# Shaping a minibinder against an NADP-dependent oxidoreductase

The binder covers a mixed surface of helices and loops on an NADP-dependent oxidoreductase from Actinomycetes, where nonpolar patches lie among acidic and basic side chains. It has 66 residues and meets this surface with two helices and a C-terminal loop.

Target sequence: MPRAVQFNRFGPTDELEVVSVDAPRPGDGEVRVRVLAAGLNPVDWKIVADQAVARHYGFTGFPSGNGNDLAGVVDEIGPGVAGFRTGDRVFGGGRFLAQADFTVARADTLHSTPDGLTDEQAGTLDIAGRTAMAEVRHLAPSADDTILVSAAAGGVGVLAAQLARRAGARVIGTASVANHDYLRRRGIEPVGYGEGMPDRIRELAPEGVTAVLDHHGRETIDLGLALGVPPERINSIADKRYADEVGVMSVGGAEAEAGDLDELAALIAAGDIDLPIDAIYPVERVREAYAHLTAGHLRGKVVLTFE

Starting binder: NEEIFALLRPANKAVVKEQRETRAKRKATGSGEEAEALEALELRLFALYRLVKALQHEYGVDYDYF

In silico complex, binder last:
């Protein structure tokens, strides 16, 4: 019996339930995907919690599906589809549709999963990957840059930090101590949160920080300004309202370009960029998976499996 | 307000793109009078970015989440 994660009223993630549903059929321009993995994002529980957020993302009523990020195998081809065949490994996004055994997606939103990328990794890329590619491209890092990346071991931050490093920049990343050795292995200089963090950053970079990629929020934005980073070189995806209030940038996944996810997937598949999977949960434990996501201090992404 | 948002979204994307391209050109130029002119243009584009964001906020535009 096919399963789907659904919610029937706004509230905490306790509202999420696993229910039995009929497998959908693809219409014109669509394929059906047998989902193997569905990544979690903070926006998922913000949608469940708040009608205004849900409506921003196209909420149309209850019962509602959940999630966006998915990876799996093409199971059925709808009319007019070229470029995919049954059995192809694919990944992409489908807001409200991802967390189900079978889902339909427009073929033009799907990406081929390269051989070196696991379905768990591919199923976590749509939001975090688009976000990281867009914000790093906007920053245009170079060897002249020392970039402060907050939450540098998190789902977006881990990608952004490595992309900036790959472009030649020096990267200082804030993270929990448990993630510091990992960051060092990726060429990222770690700094712990808490009292004295600004001074520790000044000691590491006496020549100054030239840009900020914020994935933590107001504290990091304020720190960037206090360190003298030009406001146009501070970008926040974690607190876009505050970023607008204080006059810094808030470029995110809306600025992603066609081909960004294919490029990033290839880099991860080749081992040039690492995408750690912090935790894997069977779909039946979706509530626990979101509790884990919200507890913080992650290394990479949390993913649901459907096998 | 949907009509105004439809105008402001492409404008915001265009400003962001132009900021990126101007920064790349300035870095490729290095130093001198041309590089200084490009830096000044970057600052004007940043001011335009902030104006477009203020207008989007005034008309009730929601923010993207991650």
């Amino acid at each position: 019996m096919p399963r789907a994660v659904q919610f029937n009223r706004f509230g905490p993630t306790d509202e999420l339930e696993v229910v039995s549903v009929d497998a959908p059929r693809p219409g014109d321009g669509e394929v059906r995907v047998r989902v193997l993995a569905a990544g979690l994002n903070p926006v998922d529980w913000k949608i469940v919690a708040d009608q205004a957020v849900a409506r921003h993302y196209g909420f149309t009523g209850f019962p509602s599906g959940n999630g966006n990020d998915l990876a799996g195998v093409v199971d059925e081809i709808g009319p007019g589809v070229a470029g995919f065949r049954t059995g192809d490994r694919v990944f992409g996004g489908g807001r409200f549709l991802a967390q189900a055994d079978f889902t339909v997606a427009r073929a033009d939103t799907l990406h081929s999963t390269p051989d070196g990328l696991t379905d768990e990794q591919a199923g976590t890329l749509d939001i975090a990957g688009r976000t990281a590619m867009a914000e790093v491209r906007h920053l245009a890092p170079s060897a002249d840059d020392t970039i402060l990346v907050s939450a540098a071991a998190g789902g977006v931050g881990v990608l952004a930090a490595q992309l900036a490093r790959r472009a030649g920049a020096r990267v200082i990343g804030t993270a929990s101590v448990a993630n510091h050795d990992y960051l060092r292995r990726r060429g990222i200089e770690p700094v712990g949160y808490g009292e004295g963090m600004p001074d520790r950053i000044r000691e590491l970079a006496p020549e100054g920080v030239t840009a900020v990629l914020d994935h933590h929020g107001r504290e990091t934005i304020d720190l960037g300004l206090a360190l003298g980073v030009p406001p146009e070189r501070i970008n926040s995806i974690a607190d876009k309202r505050y970023a607008d209030e204080v006059g810094v940038m808030s470029v995110g996944g809306a600025e992603a370009e066609a081909g960004d996810l294919d490029e990033l997937a290839a880099l991860i598949a080749a081992g040039d960029i690492d995408l750690p999977i912090d935790a894997i949960y069977p779909v039946e434990r979706v509530r626990e998976a979101y509790a884990h996501l919200t507890a913080g201090h992650l290394r990479g992404k949390v993913v649901l499996t459907f096998e | 307000n949907e009509e105004i948002f439809a105008l402001l979204r492409p404008a915001n994307k265009a400003v962001v793109k132009e900021q990126r391209e101007t920064r790349a050109k300035r870095k490729a130029t290095g130093s001198g009078e041309e590089a200084e002119a490009l830096e000044a243009l970057e600052l004007r584009l940043f001011a335009l970015y902030r104006l477009v964001k203020a207008l989007q906020h005034e008309y009730g535009v929601d923010y993207d989440y991650f």

All structures and effects on binding described here are computed, not measured. Each round modifies the incumbent, the best design so far. Residues belong to the binder unless marked as the target's.

## Round 1: Lys13→Leu + Tyr63→Phe

What follows when the first helix and the loop each lose a polar group?

Prediction: Computed affinity is about unchanged, and the starting design stays. Leu13 rests against target Glu255, replacing lysine's hydrogen bond to the backbone of target Ala254. Phe63 gives up tyrosine's contacts with target Lys240, Arg241 and Asp244. New hydrogen bonds from Asn12 and His57 may compensate.

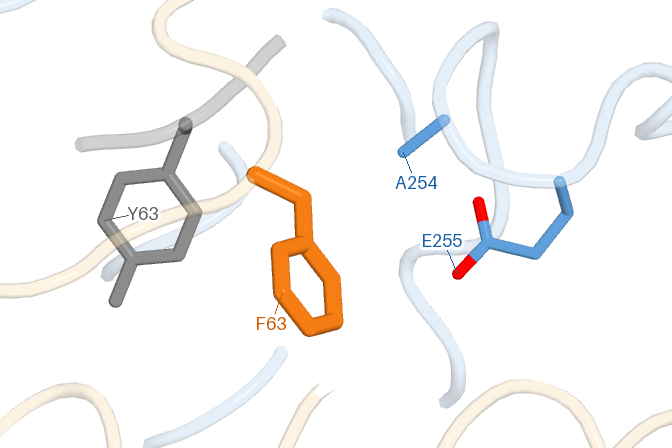
Tyr63→Phe near target Ala254 and Glu255, with the old binder superimposed on the new pose, the old side chain gray, the new orange and target residues blue. These views use one predicted model apiece and draw its polar contacts as dashes; the discussion ignores those that don't recur across predictions.

## Round 2: Asp62→Pro + Phe66→Thr

How does the loop fare with a proline and a smaller last residue?

Prediction: Modelled affinity increases greatly, making this the incumbent. Pro62 packs against target His56, which aspartate only grazes. Thr66 keeps the backbone hydrogen bond with target Val43 but lies against target Ile127 and Thr131, whereas phenylalanine contacts target Pro42, Val156, Ile237 and Ala238. Proline may stiffen the loop and threonine may fit more easily, though their contributions cannot be separated.

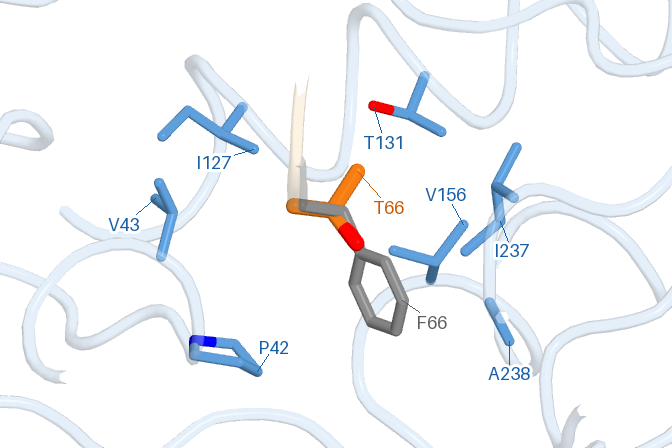
Phe66→Thr among target residues including Val43, Ile127, Thr131 and Ile237.

## Round 3: Tyr63→Trp + Tyr65→Arg

What happens when both loop tyrosines are replaced?

Prediction: The calculation strongly disfavors the pair, and it is dropped. Trp63 leaves target Lys240, Arg241 and Asp244 for target Val53 and His56. Arg65 loses tyrosine's packing against target Val43, Lys46 and Val53. Pro62, Asp64 and Thr66 also lose contacts, suggesting that the whole loop is disturbed.

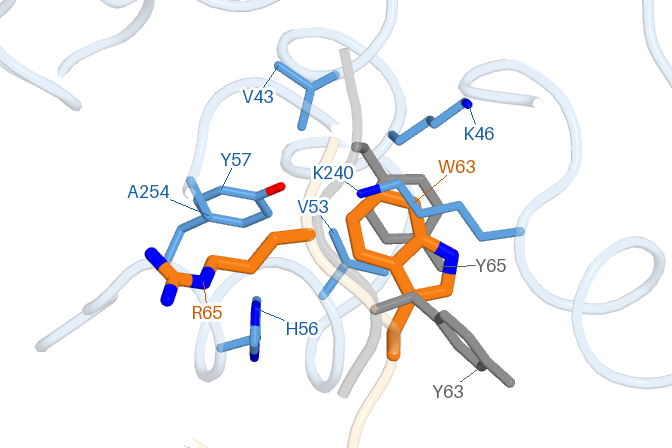
Tyr63→Trp + Tyr65→Arg with target Val43, Lys46, Val53, His56 and Lys240.

## Round 4: Arg20→Gly

What does removing a side chain from the first helix do?

Prediction: Predicted affinity increases sharply, and Gly20 is carried forward. Arginine forms a salt bridge with target Glu257 but also presses against the positively charged target Arg137. Glycine removes that pairing of like charges, while Lys17 takes over the bridge and Gln19 gains a hydrogen bond to target His138. Relief from repulsion plausibly outweighs glycine's usual cost in a helix.

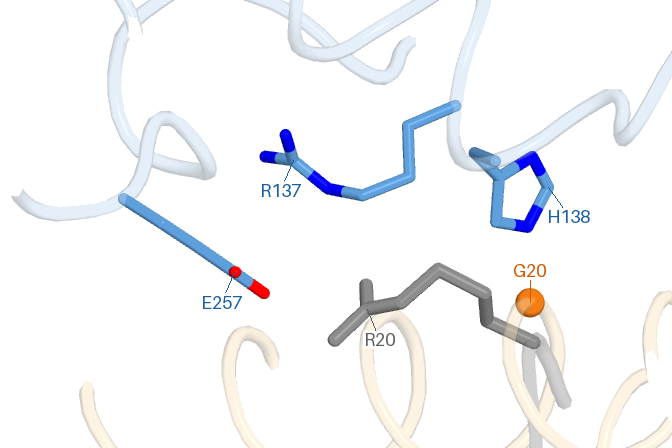
Arg20→Gly beside target Arg137, His138 and Glu257.

## Round 5: Tyr65→Glu

How does an acid compare with an aromatic ring here?

Prediction: Expected affinity decreases, so Tyr65 stays. Glutamate gains a salt bridge with target Lys46 and keeps the backbone hydrogen bond to target Tyr57, but loses contact with target Val53. This partly nonpolar patch probably suits tyrosine better than a carboxylate, which is costly to pull out of water.

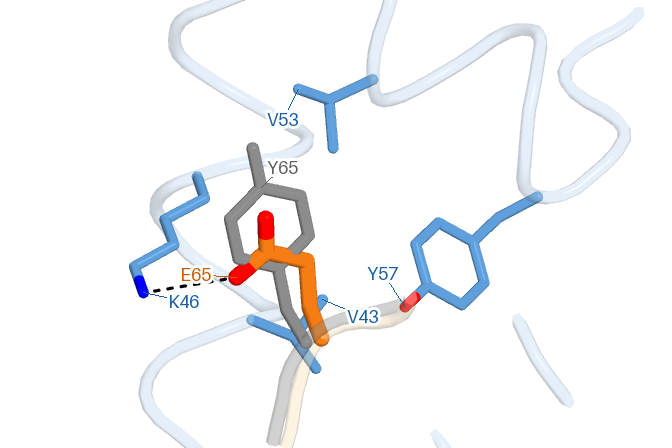
Tyr65→Glu with target Val43, Lys46, Val53 and Tyr57.

## Round 6: Gln19→Met + Thr66→Ser

What comes of a nonpolar helix residue and one less methyl group at the terminus?

Prediction: The pair is disfavored by the calculation and set aside. Met19 touches target Met249 instead of hydrogen bonding to target His138. Ser66 only brushes target Ile127, Thr131 and Ile237, against which threonine packs, and loses the backbone bond with target Val43. Either substitution could be responsible.

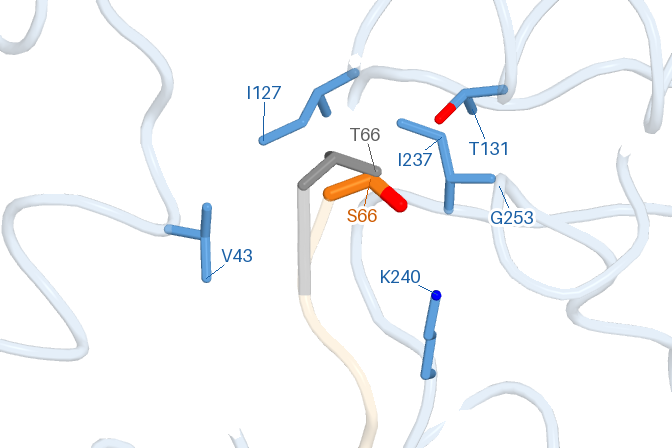
Thr66→Ser near target Val43, Ile127, Thr131 and Ile237.

## Round 7: Phe46→Tyr + Thr66→Met

What about adding a hydroxyl on the second helix and lengthening the last side chain?

Prediction: The incumbent holds, as predicted affinity decreases. Tyr46 gains a hydrogen bond to the backbone of target Gly247 but loses packing with target Pro231. Of threonine's partners, Met66 retains only target Ile127. The new bond apparently does not repay the combined losses.

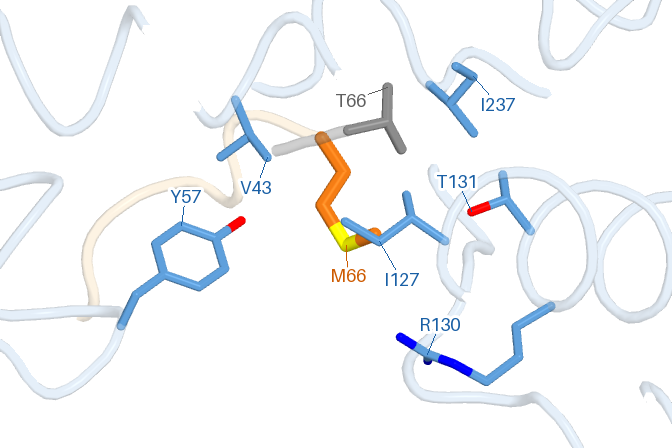
Thr66→Met with target Val43, Ile127, Thr131 and Ile237.

## Round 8: Gln19→Leu + Tyr63→Trp

How do a leucine in the first helix and a larger loop ring perform together?

Prediction: Computed affinity falls, and neither is kept. Like methionine, Leu19 exchanges target His138 for target Met249. Trp63 stays by target Lys240 and Arg241 and still hydrogen bonds to target Asp244, although Lys53 loses its packing there. Both nonpolar replacements of Gln19 accompany a decline, hinting that its hydrogen bond matters, but neither is tested alone.

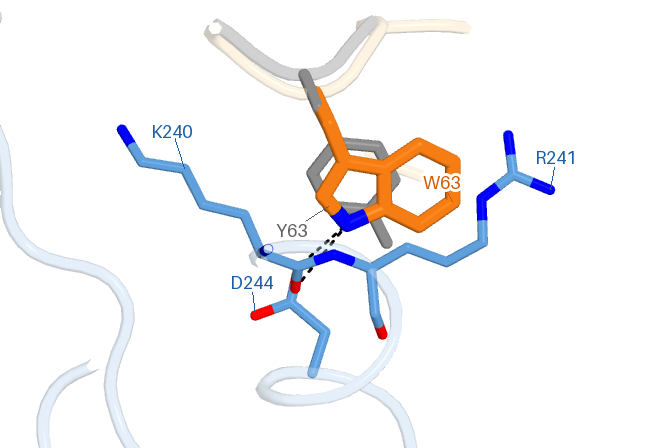
Tyr63→Trp beside target Lys240, Arg241 and Asp244.

## Round 9: Asp64→Ile + Tyr65→Phe

How does the calculation treat a more hydrophobic loop?

Prediction: It disfavors this one, leaving the incumbent in place. Ile64 trades a hydrogen bond to target His56 for packing against target Val53, His56 and Tyr57. Phe65 loses the patch formed by target Val43, Lys46 and Val53, along with the backbone bond to target Tyr57. Beside isoleucine, at least, a ring alone seems insufficient to hold that position.

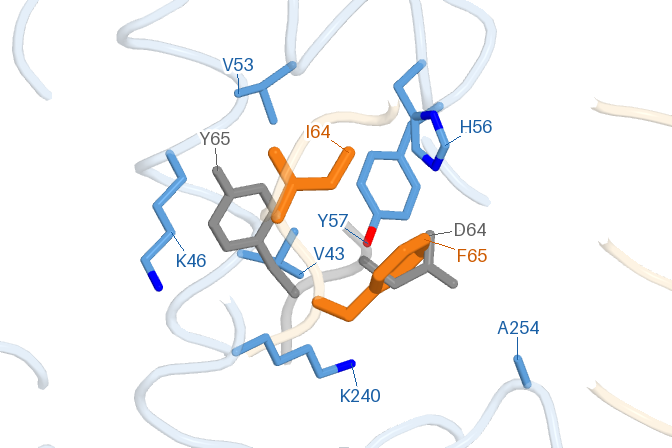
Asp64→Ile + Tyr65→Phe with target Val43, Lys46, Val53, His56 and Tyr57.

## Round 10: Phe46→Leu + Tyr49→Arg

What is the effect of replacing two aromatic residues on the second helix?

Prediction: Modelled affinity decreases steeply, and the variant is discarded. In the incumbent, both rings lie against target Met249; Phe46 also covers target Pro231 and Glu232, and Tyr49 hydrogen bonds to target Ser250. The variant cannot be placed reliably, so its contacts are unknown. One or both rings probably anchor the helix.

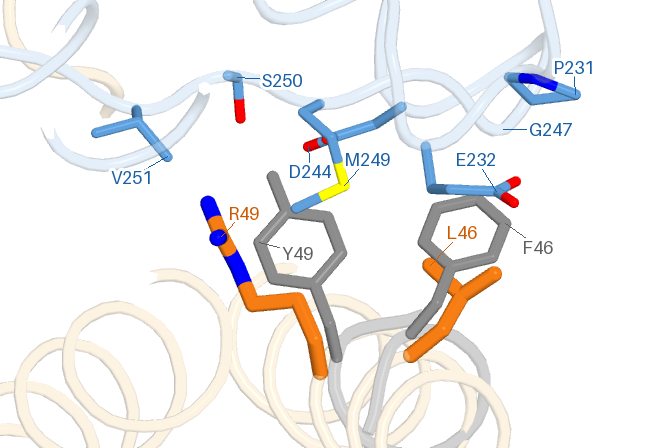
Phe46→Leu + Tyr49→Arg with target Pro231, Glu232, Met249 and Ser250.

## Round 11: Pro10→Ala + Glu39→Arg

What results from removing a proline in the first helix and reversing a charge in the second?

Prediction: Predicted affinity increases, giving a new incumbent. Arg39 forms a salt bridge with target Glu232, whereas glutamate has no lasting contact. Neither residue at position 10 steadily touches the target, but alanine generally suits a helix better than proline. Charge matching, helix stability or both may contribute.

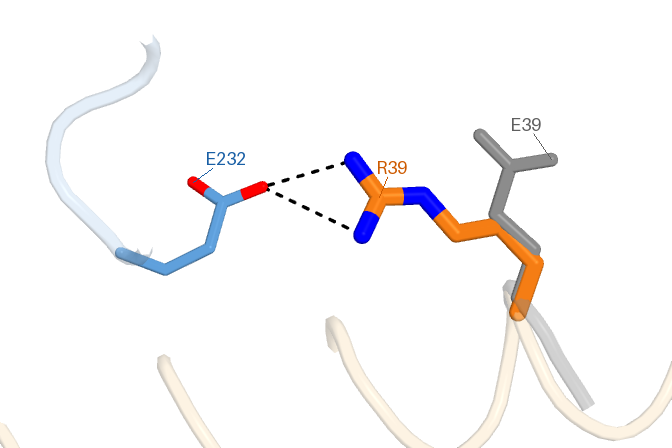
Glu39→Arg beside target Glu232.

## Round 12: Arg9→Phe

What does an aromatic ring do early in the first helix?

Prediction: Expected affinity barely moves, so Arg9 remains. Phenylalanine packs against target His56 where arginine donates a hydrogen bond, and Asp64 loses its backbone bond to target Lys240. The exchanges may balance, or this position may contribute little.

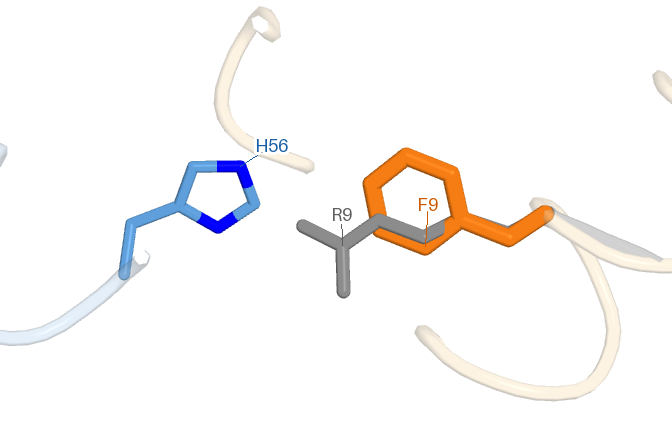
Arg9→Phe next to target His56.

## Round 13: Leu43→Lys + Thr66→Ser

How does a terminal serine fare when paired with a lysine on the second helix?

Prediction: The calculation shows no clear preference, and the incumbent stands. Lys43 loses leucine's contact with target Glu232, and the Arg39 salt bridge disappears too, so that bridge seems dispensable. Ser66 gives up packing with target Ile127, and its backbone bonds to target Val43 instead of target Lys240. Serine's tolerance here casts some suspicion on Gln19→Met in round 6.

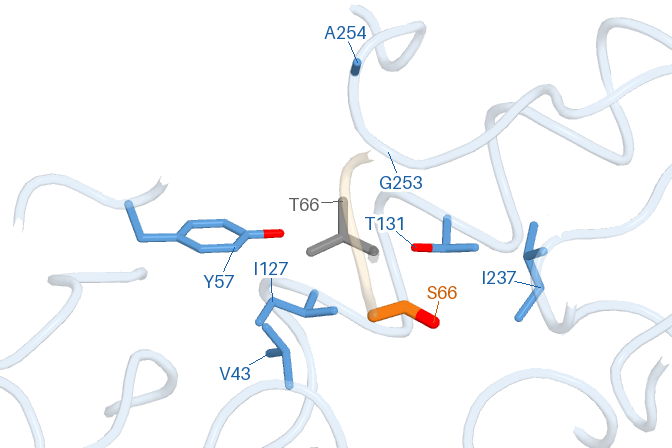
Thr66→Ser among target Val43, Tyr57, Ile127, Thr131 and Ile237.

## Round 14: Arg9→Asn + Lys27→Ile

What happens when the first helix sheds two positive charges?

Prediction: Computed affinity stays roughly level, and neither substitution is adopted. Asn9 loses the bond to target His56. Ile27 rests on target Ala140, giving up lysine's hydrogen bonds to target Ala140 and Ser142 and its salt bridge with target Asp145. Removing a positive charge near target Arg233 may offset those losses.

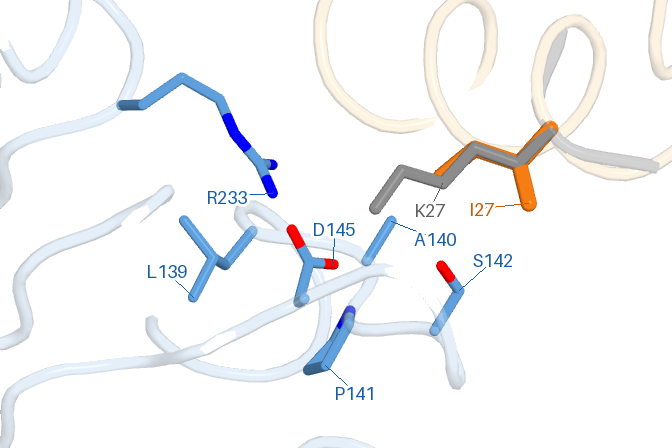
Lys27→Ile with target Ala140, Ser142, Asp145 and Arg233.

## What the target asks of a binder

The best design is the incumbent from round 11, carrying Pro10→Ala + Arg20→Gly + Glu39→Arg + Asp62→Pro + Phe66→Thr. Its predicted affinity is far above that of the start, and its interface is modelled with confidence.

Final binder: NEEIFALLRAANKAVVKEQGETRAKRKATGSGEEAEALRALELRLFALYRLVKALQHEYGVPYDYT

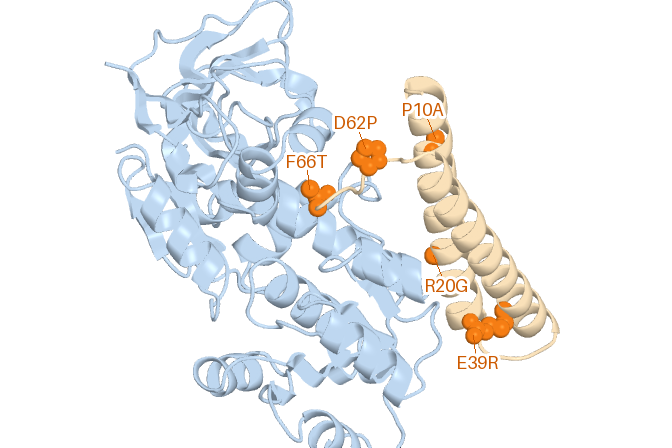
The final complex, with the target pale blue, the binder pale orange and side chains that differ from the start as orange spheres.

The predictions favor keeping the aromatic pair Phe46 and Tyr49 around target Met249, and Tyr65 against target Val43, Lys46 and Val53. Elsewhere in the loop, they prefer proline at 62 together with a small residue at 66. Tyrosine suits position 63, although one variant with phenylalanine fares about equally.

On the first helix, they favor glycine over arginine at 20, near target Arg137, and probably a hydrogen-bonding glutamine at 19 facing target His138. Ala10 and Arg39 are favored as a pair, while positions 9, 13, 27 and 43 appear tolerant in the combinations tried.

The calculations argue against a charge at 65, even one that forms a salt bridge, and against replacing the rings at 46 and 49 together. With less certainty, since each comes with another substitution, they also discourage tryptophan at 63, bulky residues at 66 and nonpolar residues at 19.